Client: The target is a bacterial YbhB/YbcL family Raf kinase inhibitor-like protein: MSARRPIYLCAALLTVGAVMELSAQTPSTFIVESPTMRTGEMMPRKYSPDGPNLSPPITWRGLPAETRQIAVICQDHGAGNPPPWVHWIIYNIPGNATGLPEGIPFDSTDPMPREITGATHGNNGWGLSMYRGPAPPRNSVHHYHFAVFALNTELDLPPGLTRNELLEAIDGHVIGEGHMMPIYERQPADQDTIPNNSIHGSWND

The starting minibinder is: MFLGEDLDLTPEQRKKFEKAEKELAEVLKKAGKEGPNFDVSEVLKKLPQSKSARVMINAFKSPEELDEFIKQLWKKLNQ

In silico complex, binder last:
């Protein structure tokens, strides 16, 4: 939560009677859901490298009325050294969007779905500008945190931002947030390597 | 040096993997003093994006397996 910064105190130079207050607001909490996932429940294999690794659909509602853009991060707070491990970054989403559809393209030659025109990917923990889903170590269950941020301005940020670059860029602009946290555990039959028909585009390009 | 011997790769994928492994080794040599506790994501950001890099990264589904591979490579370079 962003901290409030009550300020000031104003030097005698403010004798005209105006006090500038920097108000820190607690962002509104709004609802994040999915037609195919729920917090605490297993993500379908289609959203994992154990399957075709499609990005999952998510929806949101109850965003602040002044929302101008939206940013989304998917991360695993139980992975990475240091944590978290970043699975997905997508931002510049229009403020009137109600969600992300399944299977968002990551190739720059494929257009974004109409409902999220202008959206772009940041770099995940692998250094790739795309979604890459859960594949935690065998015999472990990890939580995958989807954080959705409602922003009060159109930042129109460049593609390829890391998590920290995105968080720095949106600091001071977040007026709402929503979260969901499904889980994933690999099946015994799942392979340890990604098959030749790569989910990250062609192995041959 | 080929640390991915147990991986189920085609001959073409092995060739690309080996090329990317050499590039990663150069990144790790330049990082030198970080030791085995380096941040894997920061190391991977320094790799040139290429088909070979994608083959190597995709050979490990879990971040932990990729992390262990990179740490093992670093240890071999510093033996």

Consultant: Every structure and binding outcome here is a computed prediction, not a measurement.

Client: Where does a variant with glutamate in place of the binder's Asp39 stand against the start?

Consultant: This loop aspartate rests on the target's Pro82. The variant is predicted to fall far behind, with no reliable bound arrangement. The charge is unchanged, so the extra length may be the problem.

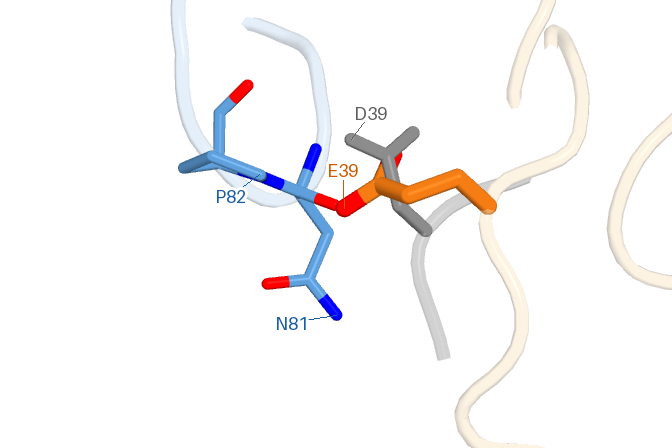
Glutamate in place of Asp39 near target Asn81 and Pro82, with the old side chain gray, the new one orange and target residues blue. These views use one predicted model apiece and draw its polar contacts as dashes; the text follows the consensus of the predictions, so the two can differ.

Client: Do isoleucine in place of Leu44 and histidine in place of Lys45 favour binding?

Consultant: In helix 3, Leu44 lies against the target's Trp126 and Lys45 against its Thr162. The pair strongly disfavours predicted binding, and no clear docking emerges. Isoleucine's earlier branching or histidine's shorter reach could spoil the fit.

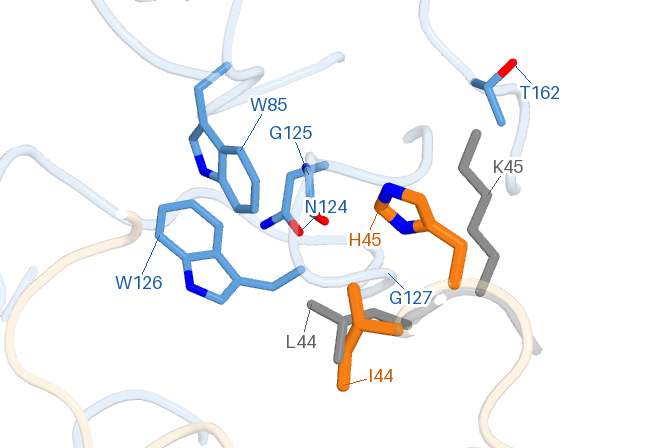
Isoleucine in place of Leu44 and histidine in place of Lys45, overlaid on the earlier pose near target Trp126 and Thr162.

Client: Does tyrosine in place of Leu44, with leucine in place of Ala59, outperform the start?

Consultant: Leu44 meets the target's Trp126, while Ala59 in helix 4 grazes its Thr193. No, the variant is expected to underperform badly. Its placement is uncertain, but either larger side chain might crowd the interface.

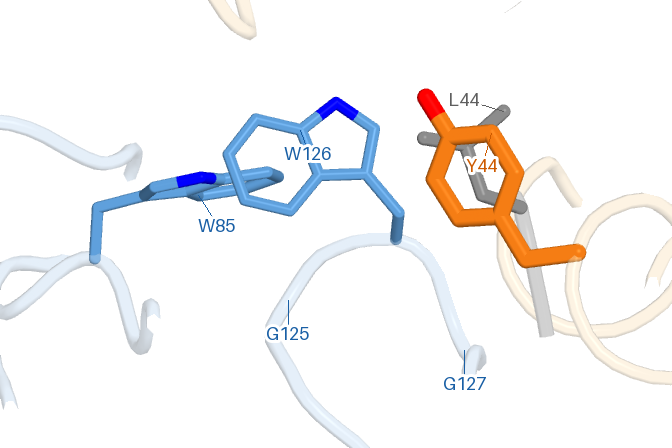
Tyrosine in place of Leu44, near target Trp85 and Trp126.

Client: Where do leucines in place of Ser41 and Pro63 leave the design?

Consultant: Ser41 in helix 3 hydrogen-bonds to the backbone of target Gly125, and Pro63 in helix 5 nestles against target Trp85 and Trp126. The variant ranks far behind, without a convincing modelled complex. Leucine cannot supply serine's hydroxyl or proline's compact ring, and either loss could matter.

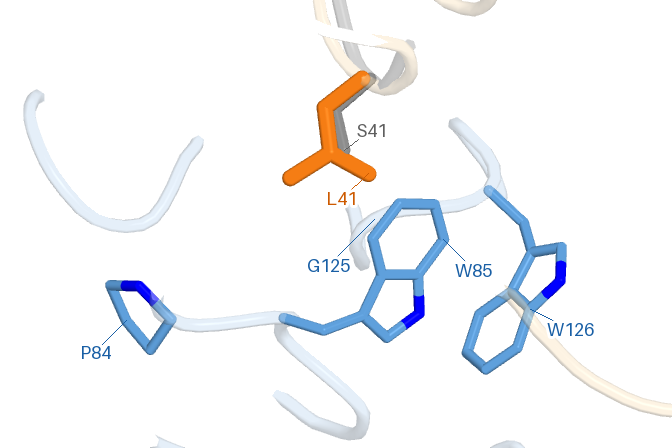
Leucine in place of Ser41, overlaid on the earlier pose near target Gly125 and Trp126.

Client: Is binding helped by phenylalanine in place of Val55 and glutamate in place of Pro63?

Consultant: Val55 in helix 4 has no consistent target contact, whereas Pro63 touches both target tryptophans. Predicted binding suffers, and the new contacts are unresolved. A charge against aromatic rings is plausibly costly, though the phenylalanine may contribute.

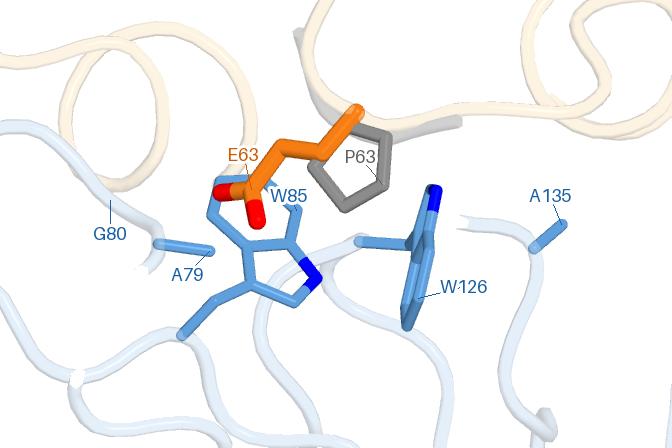
Glutamate in place of Pro63, overlaid on the earlier pose near target Trp85 and Trp126.

Client: Does methionine in place of Val40, with leucine in place of Pro63, beat the start?

Consultant: Val40 in helix 3 shares the target's Trp85 with Pro63. No, computed binding is far poorer, with no dependable pose. Both replacements are hydrophobic, which suggests that this patch also cares about size and shape.

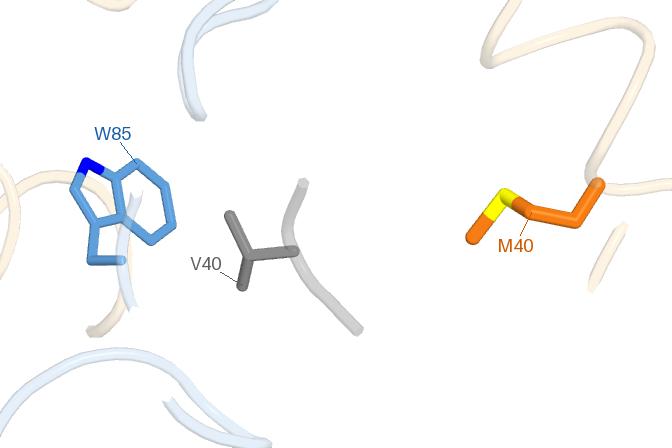
Methionine in place of Val40, overlaid on the earlier pose beside target Trp85.

Client: How does methionine in place of Asn58 compare?

Consultant: From helix 4, Asn58 hydrogen-bonds to the target's Arg132 and His200 and leans on its Ile194, His200 and Trp203. The variant trails far behind in the predictions and cannot be placed reliably. Methionine probably lacks the polar group this site needs.

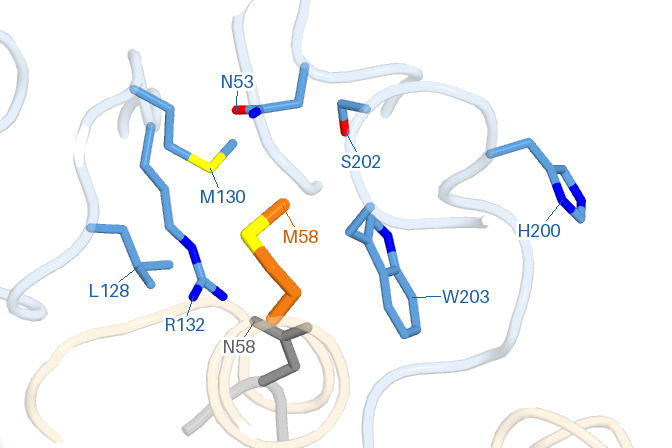
Methionine in place of Asn58, near target Arg132, His200 and Trp203.

Client: Do asparagine in place of Asp39 and aspartate in place of Asn58 favour binding?

Consultant: Asp39 sits on target Pro82, and Asn58 links to target Arg132 and His200. Together the mutations strongly favour predicted binding, making this variant the incumbent. Asp58 trades the old contacts for a salt bridge with target Arg132. Asn39 only brushes target Asn81 and Pro82, and the binder's Lys61 leaves target Pro49. Charge pairing is the likeliest explanation, although neither mutation appears alone.

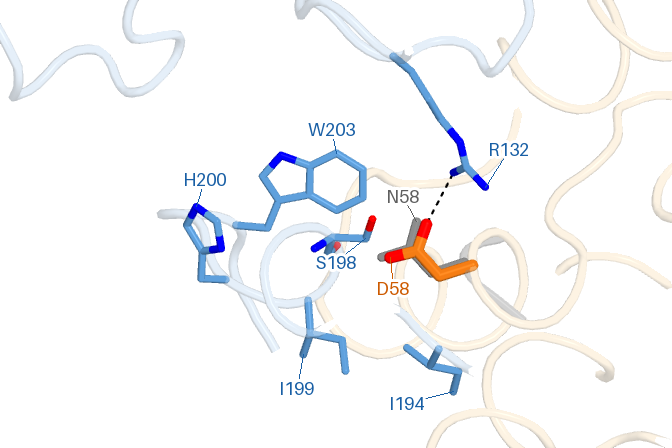
Aspartate in place of Asn58, near target Arg132 and His200.

Client: Does alanine in place of Asp6, with tryptophan in place of Arg54, outperform that incumbent?

Consultant: Asp6 in helix 1 has no regular target partner. Arg54 in helix 4 lies along the target's Leu128, Met130 and Trp203, near its similarly charged Arg132. No, the variant is predicted to underperform severely, with no settled docking. A rigid ring may fit poorly where a flexible chain lay, though losing Asp6 could also count.

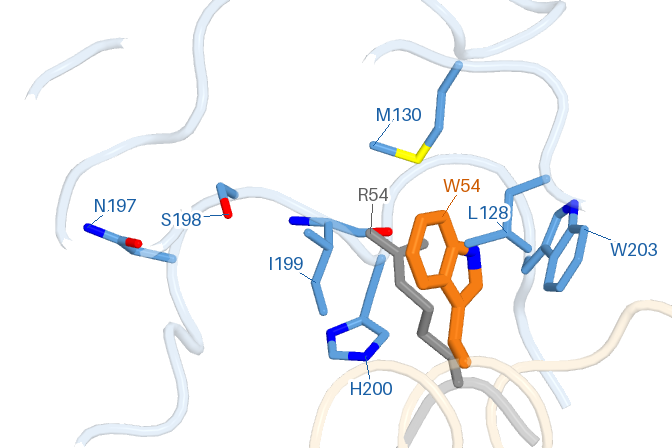
Tryptophan in place of Arg54, near target Leu128, Met130 and Trp203.

Client: Where does leucine in place of Asp6, with tyrosine in place of Leu44, stand?

Consultant: Of the two, only Leu44 steadily touches the target, at Trp126. The variant lands far behind, its modelled position unclear. Tyrosine here has now fared badly with different partners, hinting that it is too bulky.

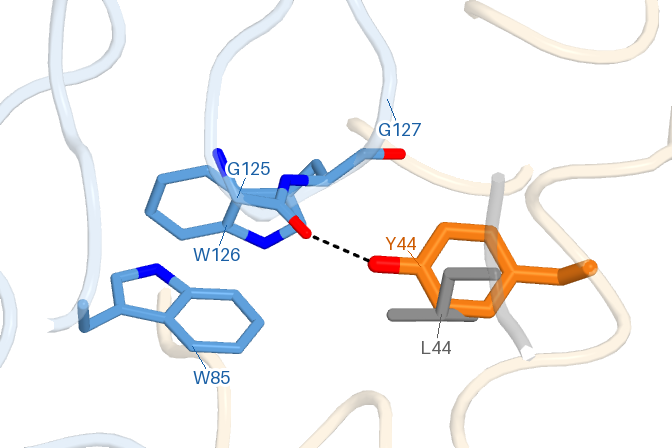
Tyrosine in place of Leu44, beside target Gly125, Trp126 and Gly127.

Client: Does histidine in place of Arg54 help or hinder?

Consultant: Arg54 covers the target's Leu128, Met130 and Trp203. Histidine greatly hinders predicted binding and leaves no trustworthy pose. Like tryptophan, it should ease repulsion from target Arg132, so arginine's reach and packing seem to outweigh that benefit.

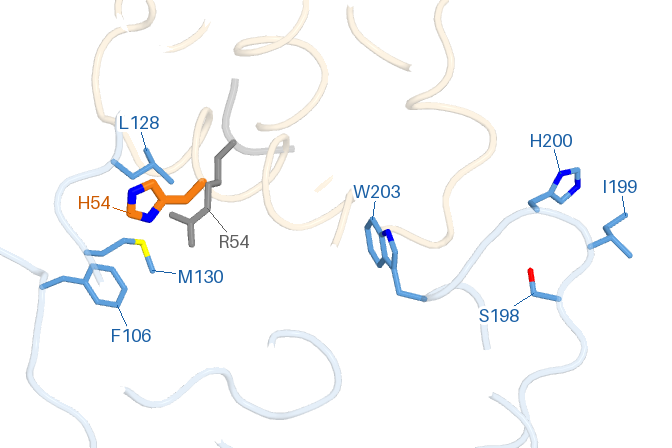
Histidine in place of Arg54, near target Leu128, Met130 and Trp203.

Client: Does asparagine in place of Val40, with lysine in place of Glu64, beat the incumbent?

Consultant: Val40 contacts target Trp85, and Glu64 in helix 5 contacts target Pro137. No, expected binding is much worse, and the complex is poorly defined. Either a polar group against the tryptophan or the charge reversal might be responsible.

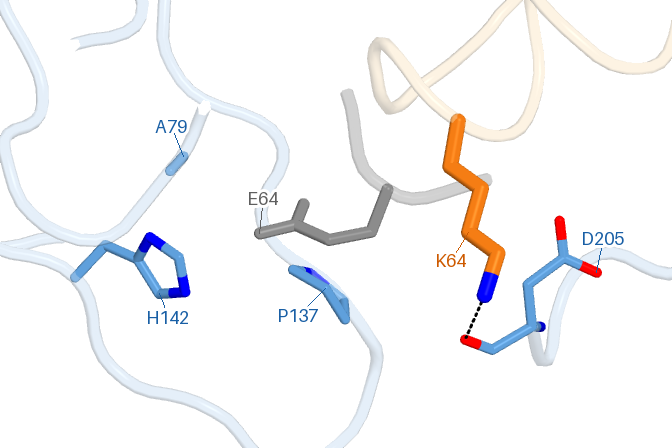
Lysine in place of Glu64, near target Pro137 and His142.

Client: Where does asparagine in place of Asp67 rank?

Consultant: Asp67 in helix 5 makes no lasting target contact. The variant is predicted to come out ahead and becomes the incumbent. Asn67 lightly touches the target's Gly80, Asn81 and Trp85. The binder's Val40 gains packing and a backbone-to-backbone hydrogen bond with target Asn81, while its Ser62 loses packing against target Pro136. Removing the charge may let the target's Asn81 loop settle closer.

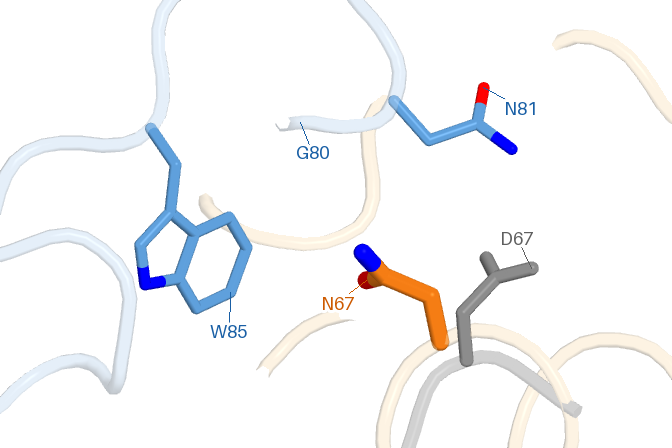
Asparagine in place of Asp67, near target Gly80, Asn81 and Trp85.

Client: Does tryptophan in place of Ser62 favour binding?

Consultant: This loop serine skims the target's Ala135, Pro136 and Pro137. Tryptophan heavily disfavours computed binding, and no credible arrangement results. There is probably too little room beside that stiff, proline-rich stretch.

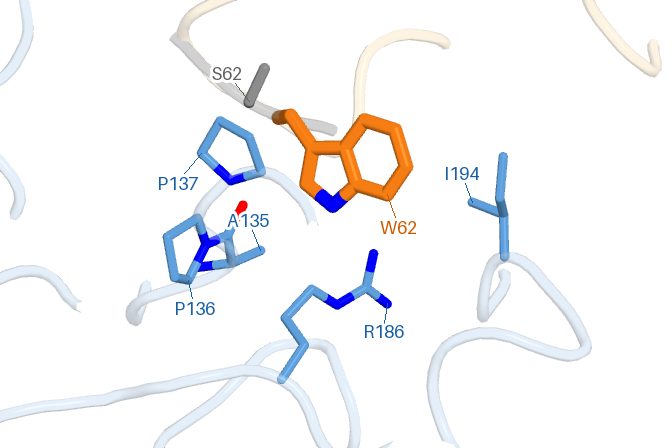
Tryptophan in place of Ser62, near target Ala135, Pro136 and Pro137.

Client: Does methionine in place of Ile57 outperform the incumbent?

Consultant: Ile57 in helix 4 presses on target Trp126. No, the variant is predicted to underperform. Methionine keeps that contact and adds target Leu128, and the backbone of binder Lys61 gains a hydrogen bond to target Arg186. However, Lys61 loses its salt bridge with target Asp50, and binder Phe60 loses its backbone hydrogen bond to target Arg132. Those losses apparently outweigh the gains.

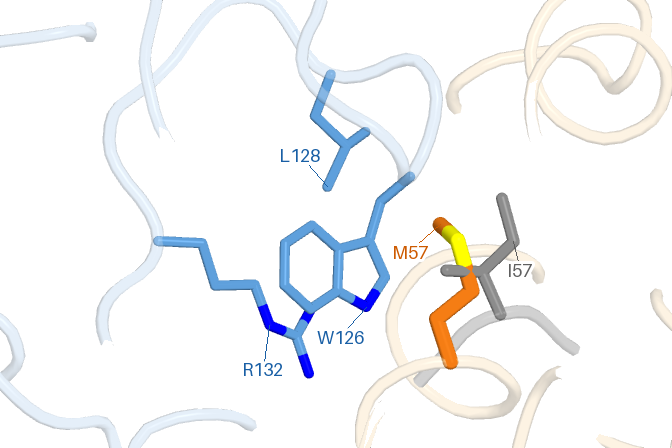
Methionine in place of Ile57, near target Trp126, Leu128 and Arg132.

Client: How does lysine in place of Phe38, with tyrosine in place of Phe60, compare?

Consultant: Both sit in loops, with Phe38 grazing target Asn81 and Phe60 bonding through its backbone to target Arg132. The variant is far behind in predicted binding, with no reliable placement. The contacts do not explain this, since tyrosine offers the same backbone.

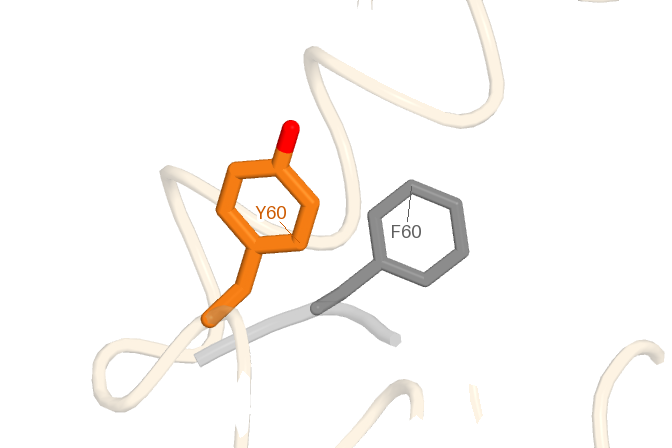
Tyrosine in place of Phe60, with no target residue close enough to be drawn.

Client: Does methionine in place of Leu66 favour or disfavour binding?

Consultant: Leu66 in helix 5 just reaches target Trp126. The mutation disfavours predicted binding. Methionine keeps the same faint touch, and binder Asp58 gains packing against target Trp203, so the contacts give no clear reason.

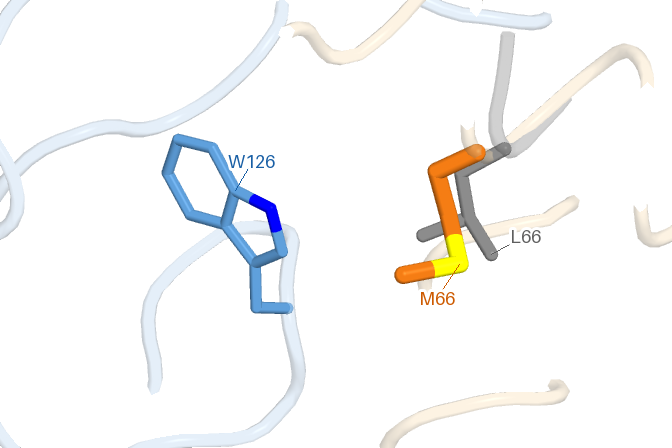
Methionine in place of Leu66, beside target Trp126.

Client: Which design is best overall?

Consultant: It carries asparagine in place of Asp39, aspartate in place of Asn58 and asparagine in place of Asp67. It is predicted to bind far better than the start, with a confidently modelled interface.

Its sequence is: MFLGEDLDLTPEQRKKFEKAEKELAEVLKKAGKEGPNFNVSEVLKKLPQSKSARVMIDAFKSPEELNEFIKQLWKKLNQ

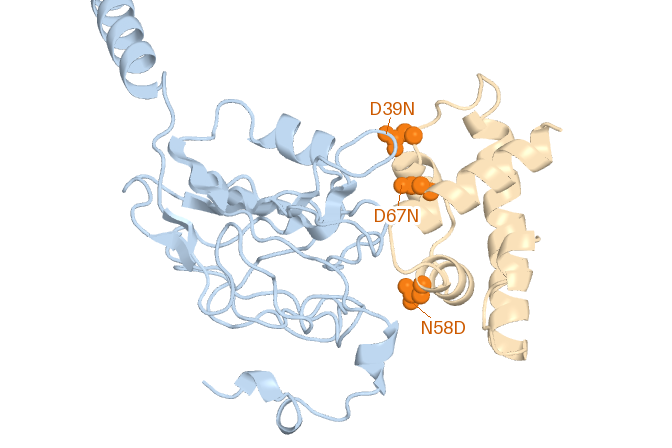
The whole final complex, with the target pale blue, the binder pale orange and the side chains that differ from the start as orange spheres.

Client: What does this target want from a binder?

Consultant: The predictions favour closely fitted, modestly sized nonpolar side chains on the target's two tryptophans: binder Val40 on Trp85, Leu44 and Ile57 on Trp126, and Pro63 across both.

Around that patch they favour complementary charges, pairing binder Asp58 with target Arg132, Lys61 with target Asp50, and Lys45 with target Glu165. The binder's polar Ser41 and Gln49 hydrogen-bond to the target backbone at Gly125 and Gly127, while the backbones of its Val40 and Phe60 engage target Asn81 and Arg132. The preferred binder also keeps a long Arg54 against target Leu128 and has neutral amides at 39 and 67, with firmer evidence for 67.

On the binder, the predictions argue against glutamate at 39, rings at 54, a bulky residue at 62, and methionine at 57, 58 or 66. Larger or more polar replacements at 40, 44 and 63 also look best avoided, though that evidence comes only from paired mutations.